User: What surface does this nanobody cover on its target, excinuclease ABC subunit C from Alphaproteobacteria?

Target: MPAKAGIALGISYPLVMGGWTYILTNKPRGVLYIGVTSNIAARIAQHRSGTGSAFCRRYGLNRLVLVESHAEILSAIAREKALKAWKRDWKIRLIERNNPDWTDLFERLL

Starting nanobody: QVQLQESGGGLVQAGGSLRLSCAASGTPIRLYKAGWYRQAPGKERELVASIAILGRTNYADSVKGRFTISRDNAKNTVYLQMNSLKPEDTAVYYCAVDPWVLISPESDKDYWGQGTQVTVSS

The predicted pose of the binder on its target:
């Protein structure tokens, strides 16, 4: 049980977990995997160790190239669904707007 | 919309201590890398300390061993404990968060506080 969250947060927002929408790839402009999680570091570690997704393991999708923070997990889920429906070129443009070199962002999370 | 409010600044004698607070509203602070920056008159703004999503901290060389950044997710607040203060620590201190977890130094740090003055007298 969270220590003092129950008094203030229990009144308004006891379970606002927040979440992240993220994109993995194997190389710049490579195969894209879009995911959502309430714990980004744990989820990326699973992907990097090969226990996250059969799709990611099959295509070697270990490079984290986009991470978006969302105050509520439902917002992160809605964003994931929206991005999955986007055209590939739109996803690439989104990634490159803020990560033009397709750098692995994992170290920025630690 | 995200707002950051700094507090805890003031006038202190050299060797003293201050604790700065950065209260966030509109978003859980735990979702972001957060940092404290400072700007002294006539100098460029510099990073003082940062705390990543998983808690890794980083400090400017000039403050290592004297300053500690921390985060209390239940209070939605980031702190900077400043000990052994020196006159050269005199500056306006700013809190900031990075909503996109990007590597670009020009990337959007849209969420800045207004700053709090710290003055260390000799």
């Amino acid at each position: 049980m969270p220590a003092k969250a129950g008094i203030a947060l229990g009144i308004s927002y006891p379970l606002v977990m927040g979440g992240w929408t993220y994109i993995l790839t194997n190389k710049p402009r490579g195969v894209l995997y879009i995911g959502v999680t309430s714990n980004i570091a744990a989820r990326i570690a699973q992907h990097r160790s090969g226990t996250g997704s059969a799709f990611c393991r099959r295509y070697g999708l270990n490079r984290l190239v986009l991470v978006e923070s969302h105050a509520e997990i439902l917002s992160a889920i809605a964003r994931e669904k929206a991005l999955k429906a986007w055209k590939r070129d739109w996803k690439i443009r989104l990634i490159e707007r803020n990560n033009p070199d397709w750098t692995d962002l994992f170290e920025r999370l630690l | 919309q995200v707002q950051l409010q700094e507090s805890g600044g003031g006038l202190v004698q050299a060797g003293g201590s201050l604790r700065l607070s950065c209260a966030a509203s509109g978003t859980p602070i735990r979702l972001y890398k957060a940092g404290w920056y400072r700007q002294a008159p006539g100098k460029e703004r510099e990073l003082v300390a940062s705390i990543a999503i998983l808690g890794r901290t980083n400090y400017a060389d000039s403050v290592k061993g004297r300053f500690t950044i921390s985060r209390d997710n239940a209070k939605n607040t980031v702190y900077l404990q400043m000990n052994s203060l020196k006159p050269e620590d005199t500056a306006v201190y700013y809190c900031a968060v990075d909503p996109w977890v990007l590597i670009s130094p020009e990337s959007d740090k849209d969420y800045w506080g207004q700053g709090t003055q710290v003055t260390v007298s000799s």

Expert: It starts on a patch formed by the target's strands, nearby loops and C-terminal tail. CDR1 lies over the target's Gly18, Trp20 and Ala71, CDR2 meets the tail at Leu109 and Leu110, and CDR3 reaches Val67, Asn98 and Arg108. Numbering is sequential along each chain, not by an antibody scheme. All structures and binding outcomes here are computed, and none is measured.

User: Taking the start as the parent, is the L31G candidate better, worse or the same?

Expert: Worse, by prediction. In CDR1, Leu31 rests against the target's Gly18, Trp20 and Ala71, and its backbone hydrogen-bonds to Ser69. Glycine leaves no reliable placement, probably because it removes the hydrophobic side chain and loosens the loop.

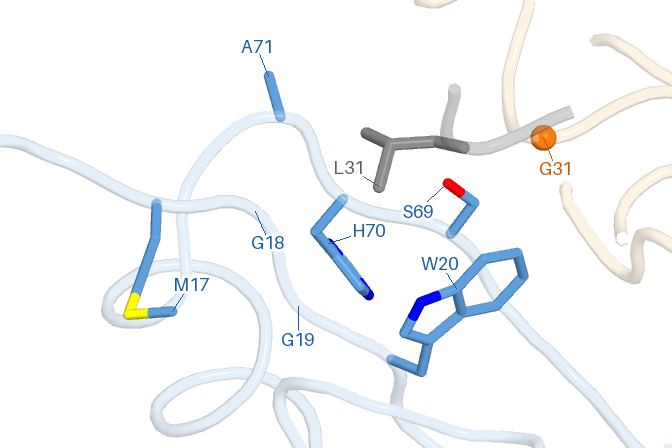
L31G near the target's Gly18, Trp20 and Ser69, with the old side chain gray, the new residue orange and target residues blue. Dashes in these pictures mark polar contacts in a single prediction; the text follows the consensus of the predictions, so the two can differ.

User: Does R30E bring stronger binding?

Expert: No, predicted binding weakens. Arg30 in CDR1 hydrogen-bonds to the backbone of the target's Val16. Glutamate is shorter and cannot donate to a backbone carbonyl, which may be why the placement becomes uncertain.

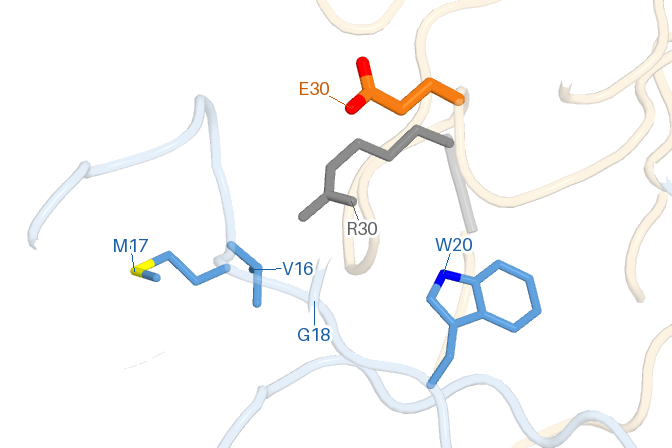
R30E beside the target's Val16 and Met17.

User: Is binding impaired by Y32K?

Expert: Yes, in the prediction. CDR1's Tyr32 only grazes the target's Ser69, so contacts don't explain why the lysine candidate fails to settle.

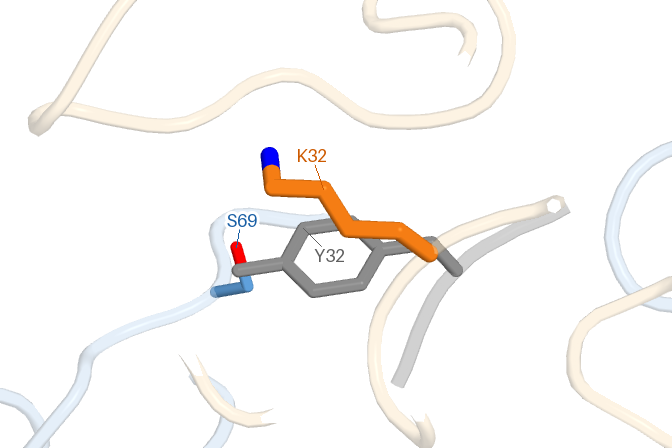
Y32K beside the target's Ser69.

User: How does L54A compare with the parent?

Expert: It is predicted to be far better and becomes the parent. Leu54 in CDR2 touches the target's Ala41, Leu109 and Leu110. Alanine keeps the backbone hydrogen bond to Leu109 and the contact with Leu110, shedding the rest. A smaller side chain may let the loop sit more comfortably against the tail.

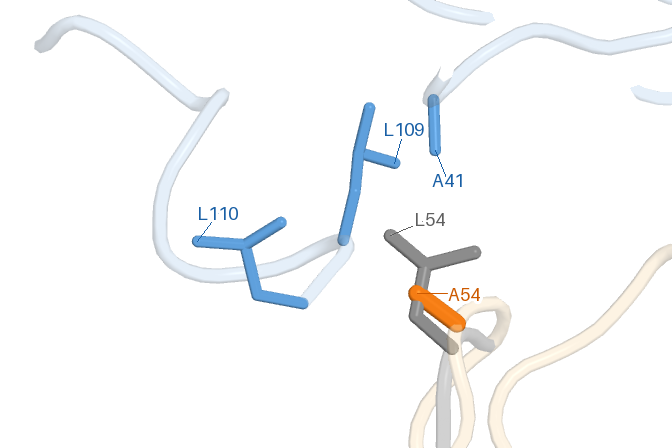
L54A among the target's Ala41, Leu109 and Leu110.

User: Do R30S, L31Y and I103Y together strengthen binding?

Expert: No, predicted binding weakens greatly. The parent's Arg30 now lies against the target's Met17 and Trp20 and bonds to the Ser38 backbone, a reach serine probably lacks. Tyrosines replace Leu31, on the target's Trp20, and CDR3's peripheral Ile103. No dependable arrangement emerges, and no single mutation can be blamed.

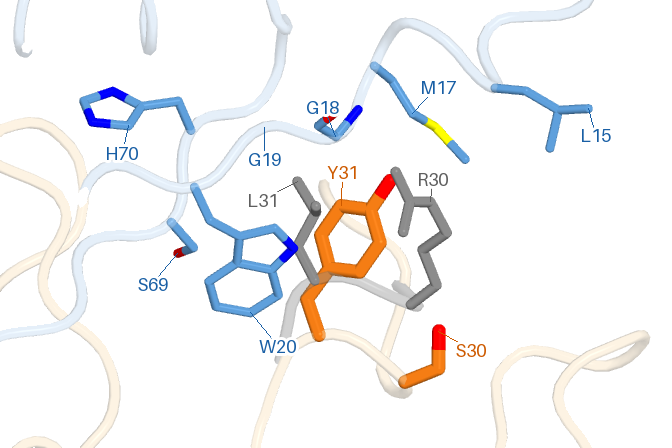
L31Y and R30S near the target's Met17, Trp20 and Ser69.

User: Do R30N, L31F and R56K impair binding?

Expert: Yes, severely in the model, and the placement is uncertain. The same CDR1 pair changes, along with CDR2's Arg56, which holds the target's Leu110 by packing and a backbone hydrogen bond. Lysine keeps the charge, but its effect can't be separated from the others.

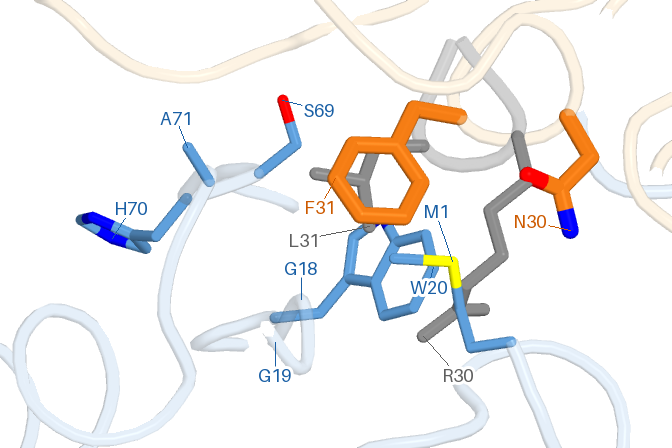
L31F and R30N near the target's Gly18, Trp20 and Ser69.

User: Is L31P better, worse or the same?

Expert: Far worse, as predicted, with no settled position. The backbone of the parent's Leu31 bonds to the target's Trp20 and Ser69. Proline has no amide hydrogen and restricts the backbone, so it plausibly disrupts that pairing.

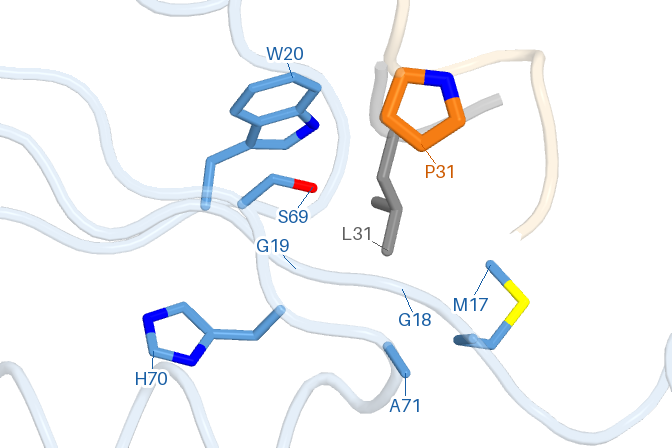
L31P near the target's Trp20 and Ser69.

User: Do A54V, W100V and I103V give stronger binding?

Expert: No, computed binding is much weaker. Valine adds bulk beside the target's Leu110, removes the CDR3 tryptophan lying on the target's Leu66 and Glu68, and trims Ile103. The complex is too uncertain to show which matters.

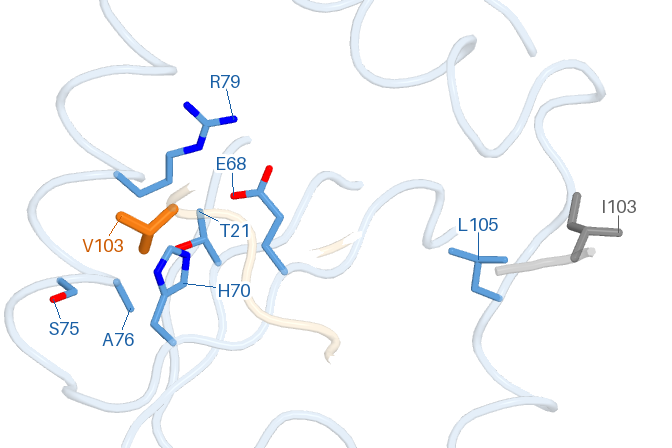
I103V, laid onto the parent's pose, near the target's Glu68, Arg79 and Leu105.

User: Is binding hurt by L31F, A54F and I103V?

Expert: Yes, heavily, the model predicts. Rings replace the side chains facing the target's Trp20 and Leu110, while Ile103 only brushes its Asn98 and Arg108. Crowding is plausible, though no trustworthy structure confirms it.

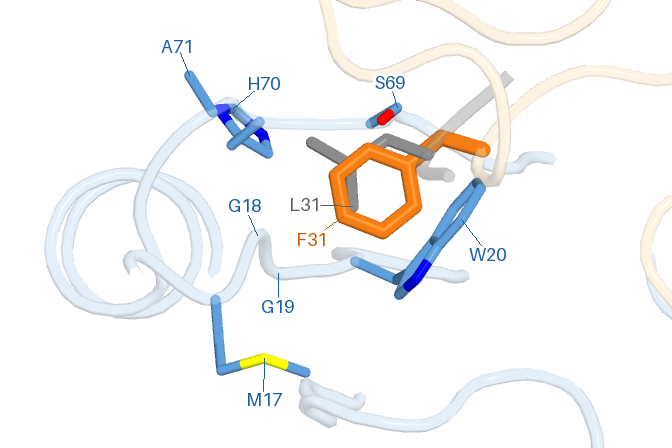
L31F near the target's Gly18, Trp20 and Ser69.

User: Where do I53V, A54F and I103V stand against the parent?

Expert: Far worse in the prediction, again without a clear placement. The parent's Ile53 touches the target's Trp20 and, like Ala54, pairs with the Leu109 backbone. Phenylalanine may obstruct this close approach, but it isn't tested alone.

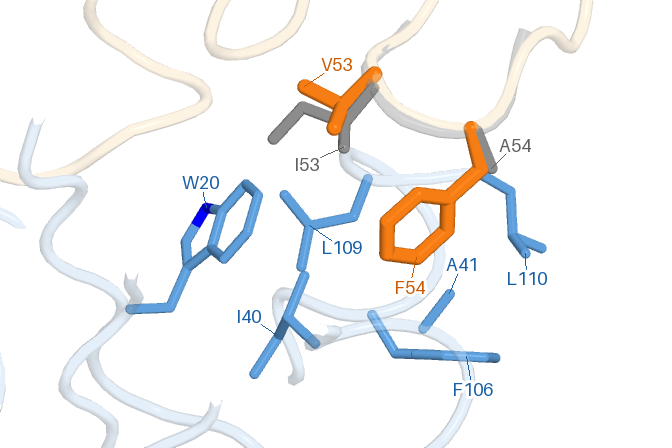
A54F and I53V near the target's Trp20, Leu109 and Leu110.

User: Do L31F, W100V and I103V tighten binding?

Expert: No, expected binding falls sharply. Ala54 stays, but the side chains on the target's Trp20 and Glu68 change together, and no convincing complex forms. The cause is unresolved.

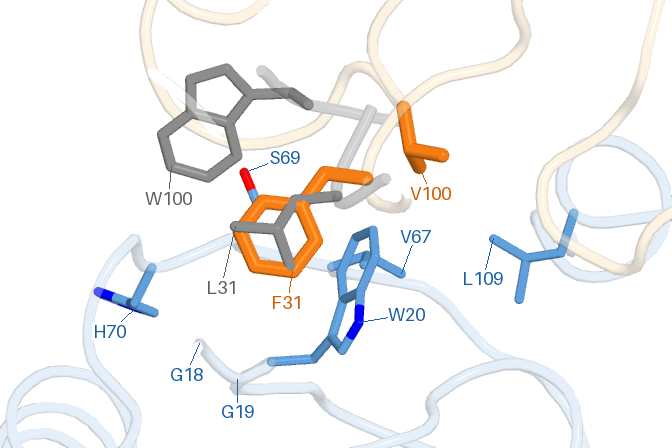
L31F and W100V near the target's Trp20, Val67 and Ser69.

User: Is binding impaired by P28F, K33I and V101G?

Expert: Not at all; predicted binding improves, and this becomes the parent. In CDR1, Phe28 keeps proline's contact with the target's Ala71 and adds Met17, while Ile33 meets the target's Arg108, where lysine had no steady partner. Gly101 gives up valine's contacts with the target's Val67, Arg108 and Leu109. The nanobody shifts, bringing its Leu102 against Arg108 too. Extra nonpolar contact and less charge repulsion may help, but the credit belongs to the set.

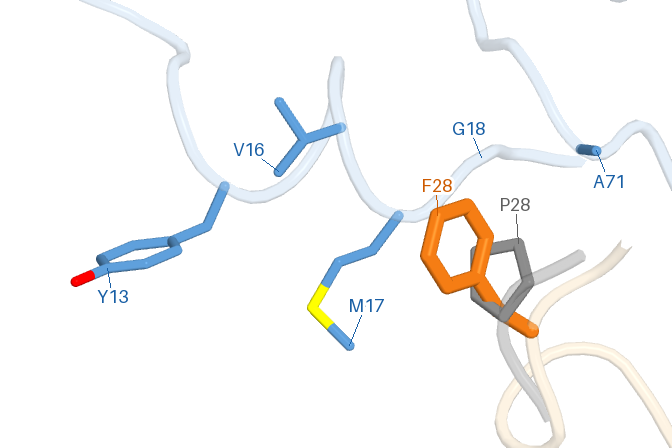
P28F near the target's Met17 and Ala71.

User: Are I53V, W100P and L102K better, worse or the same?

Expert: Better, by prediction, so they are carried forward. Val53 keeps the target's Trp20 but loses Ile40 and Leu109. Whereas Trp100 now only skims the target's Arg108, Pro100 bonds to it through the backbone and rests on Leu109. Lys102 trades leucine's packing on the target's Asn98, Leu105 and Arg108 for another backbone bond to Arg108.

Nearby, the nanobody's Gly101 gains a backbone bond to the target's Asn98, and Ile103 settles on the target's Asn99 and Leu105. Together these changes suggest a better-seated CDR3, outweighing CDR1's lost bond to the target's Trp20 and contact with Ser69.

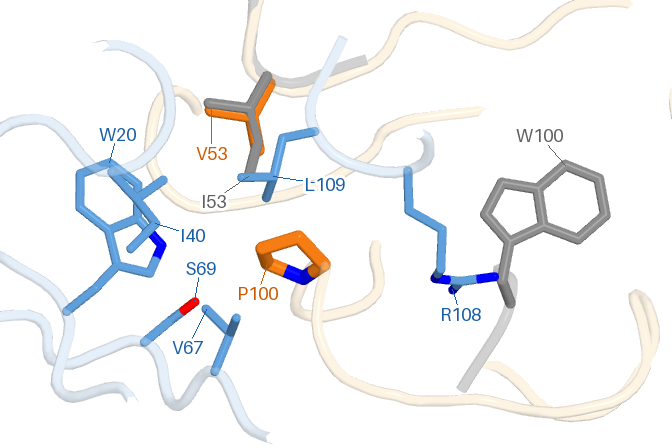
I53V and W100P near the target's Trp20, Arg108 and Leu109.

User: Do L31F, D98Q and K109F bring stronger binding?

Expert: No, modelled binding weakens. Phe31 spreads onto the target's His70 and Ala71 but loses the backbone bond to Ser69, and the nanobody's Phe28 and Arg30 let go of the target's Met17. In CDR3, Gln98 just grazes the target's Arg108, and position 109 has no steady contact before or after.

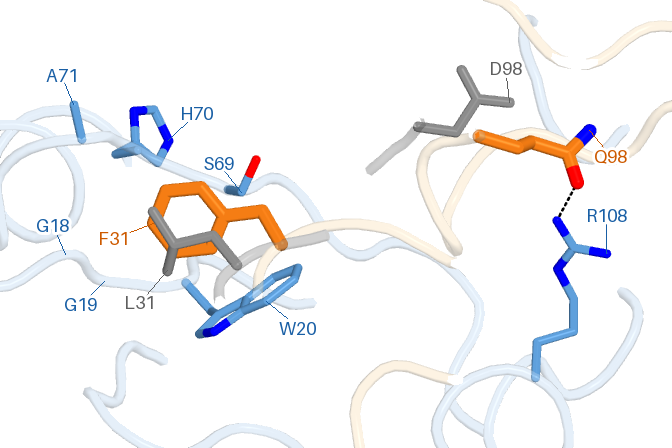
L31F and D98Q near the target's Trp20, Ser69 and Arg108.

User: Does L31F alone impair binding?

Expert: Yes, the prediction is worse. The ring keeps the target's Trp20 and reaches His70 and Ala71, but loses Gly18, Gly19 and the Ser69 hydrogen bond. The nanobody's Phe28 also loses the target's Met17, and Arg30 loses Trp20 and Ser38. Despite gains in CDR2 and CDR3, the ring seems to push CDR1 out of place.

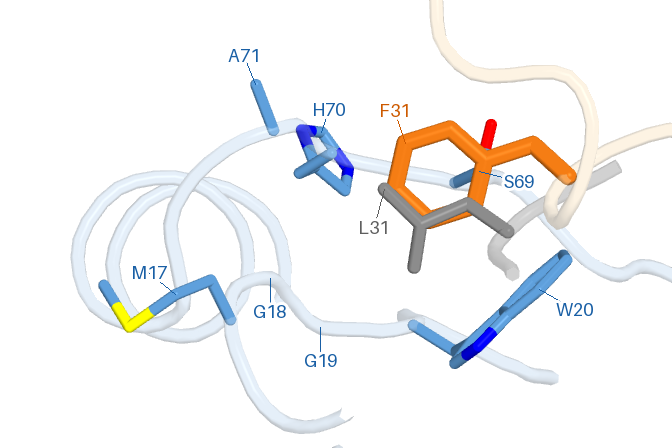
L31F among the target's Gly18, Trp20, Ser69 and His70.

User: Is A54V better, worse or the same?

Expert: Far worse, as computed. Valine keeps alanine's contacts and adds packing on the target's Leu109, while the nanobody's Gly101 loses its bond to the target's Asn98. That hardly explains so large a drop, but like Leu54, it suggests there is little room here.

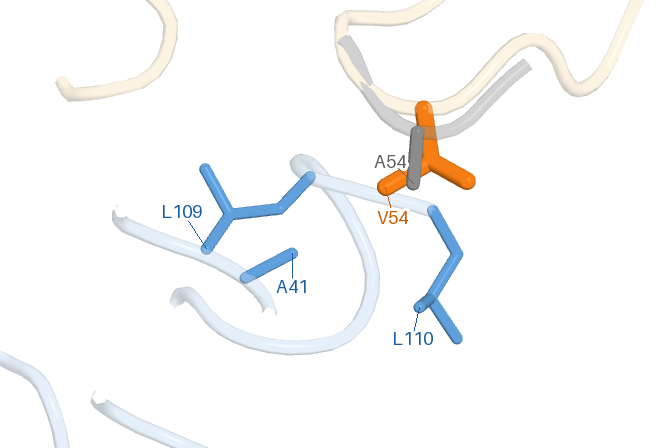
A54V near the target's Ala41, Leu109 and Leu110.

User: Does A52L strengthen binding?

Expert: No, predicted binding roughly matches the parent, which stays. CDR2's Ala52 only brushes the tail, whereas leucine presses on the target's Arg108 and Leu110. The nanobody's Val53 gains the target's Leu109, and Gly55 pairs with the Leu110 backbone, without evident benefit.

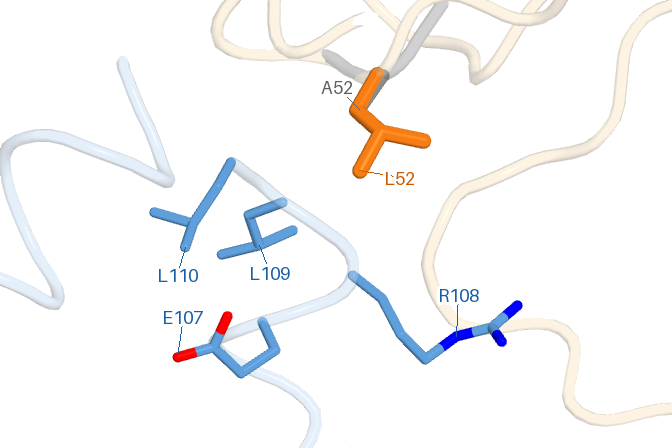
A52L near the target's Arg108 and Leu110.

User: Which design is best overall?

Expert: The one carrying P28F, K33I, I53V, L54A, W100P, V101G and L102K. It is predicted to bind far better than the start, with a confidently modelled interface.

Final nanobody: QVQLQESGGGLVQAGGSLRLSCAASGTFIRLYIAGWYRQAPGKERELVASIAVAGRTNYADSVKGRFTISRDNAKNTVYLQMNSLKPEDTAVYYCAVDPPGKISPESDKDYWGQGTQVTVSS

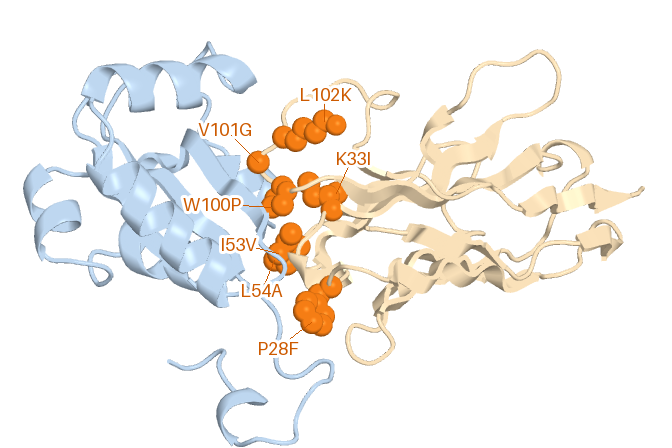
The final complex, with the target pale blue, the nanobody pale orange and side chains that differ from the start as orange spheres.

User: What does this target want from a binder?

Expert: In CDR1, the predictions favor Leu31 against the target's Gly18 to Trp20, with its backbone bonded to Ser69, and a long hydrogen-bond donor, Arg30, reaching the target's Met17 and Ser38 backbones. Phe28, introduced as part of a set, covers the target's Val16 and Met17.

In CDR2, they favor a small Ala54 paired with the target's Leu109 backbone. Beside it, Val53 touches the target's Trp20, and Arg56 holds the target's Leu110 and forms a salt bridge with Glu107. In CDR3, they favor Pro100, Gly101, Lys102 and Ile103 as a group, offering backbone bonds to the target's Arg108 and Asn98 and nonpolar contact with Leu105 and Leu109.

They disfavor glycine, proline or phenylalanine at nanobody position 31, glutamate at 30, lysine at 32 and larger side chains at 54. Added contact alone does not reliably improve predicted binding.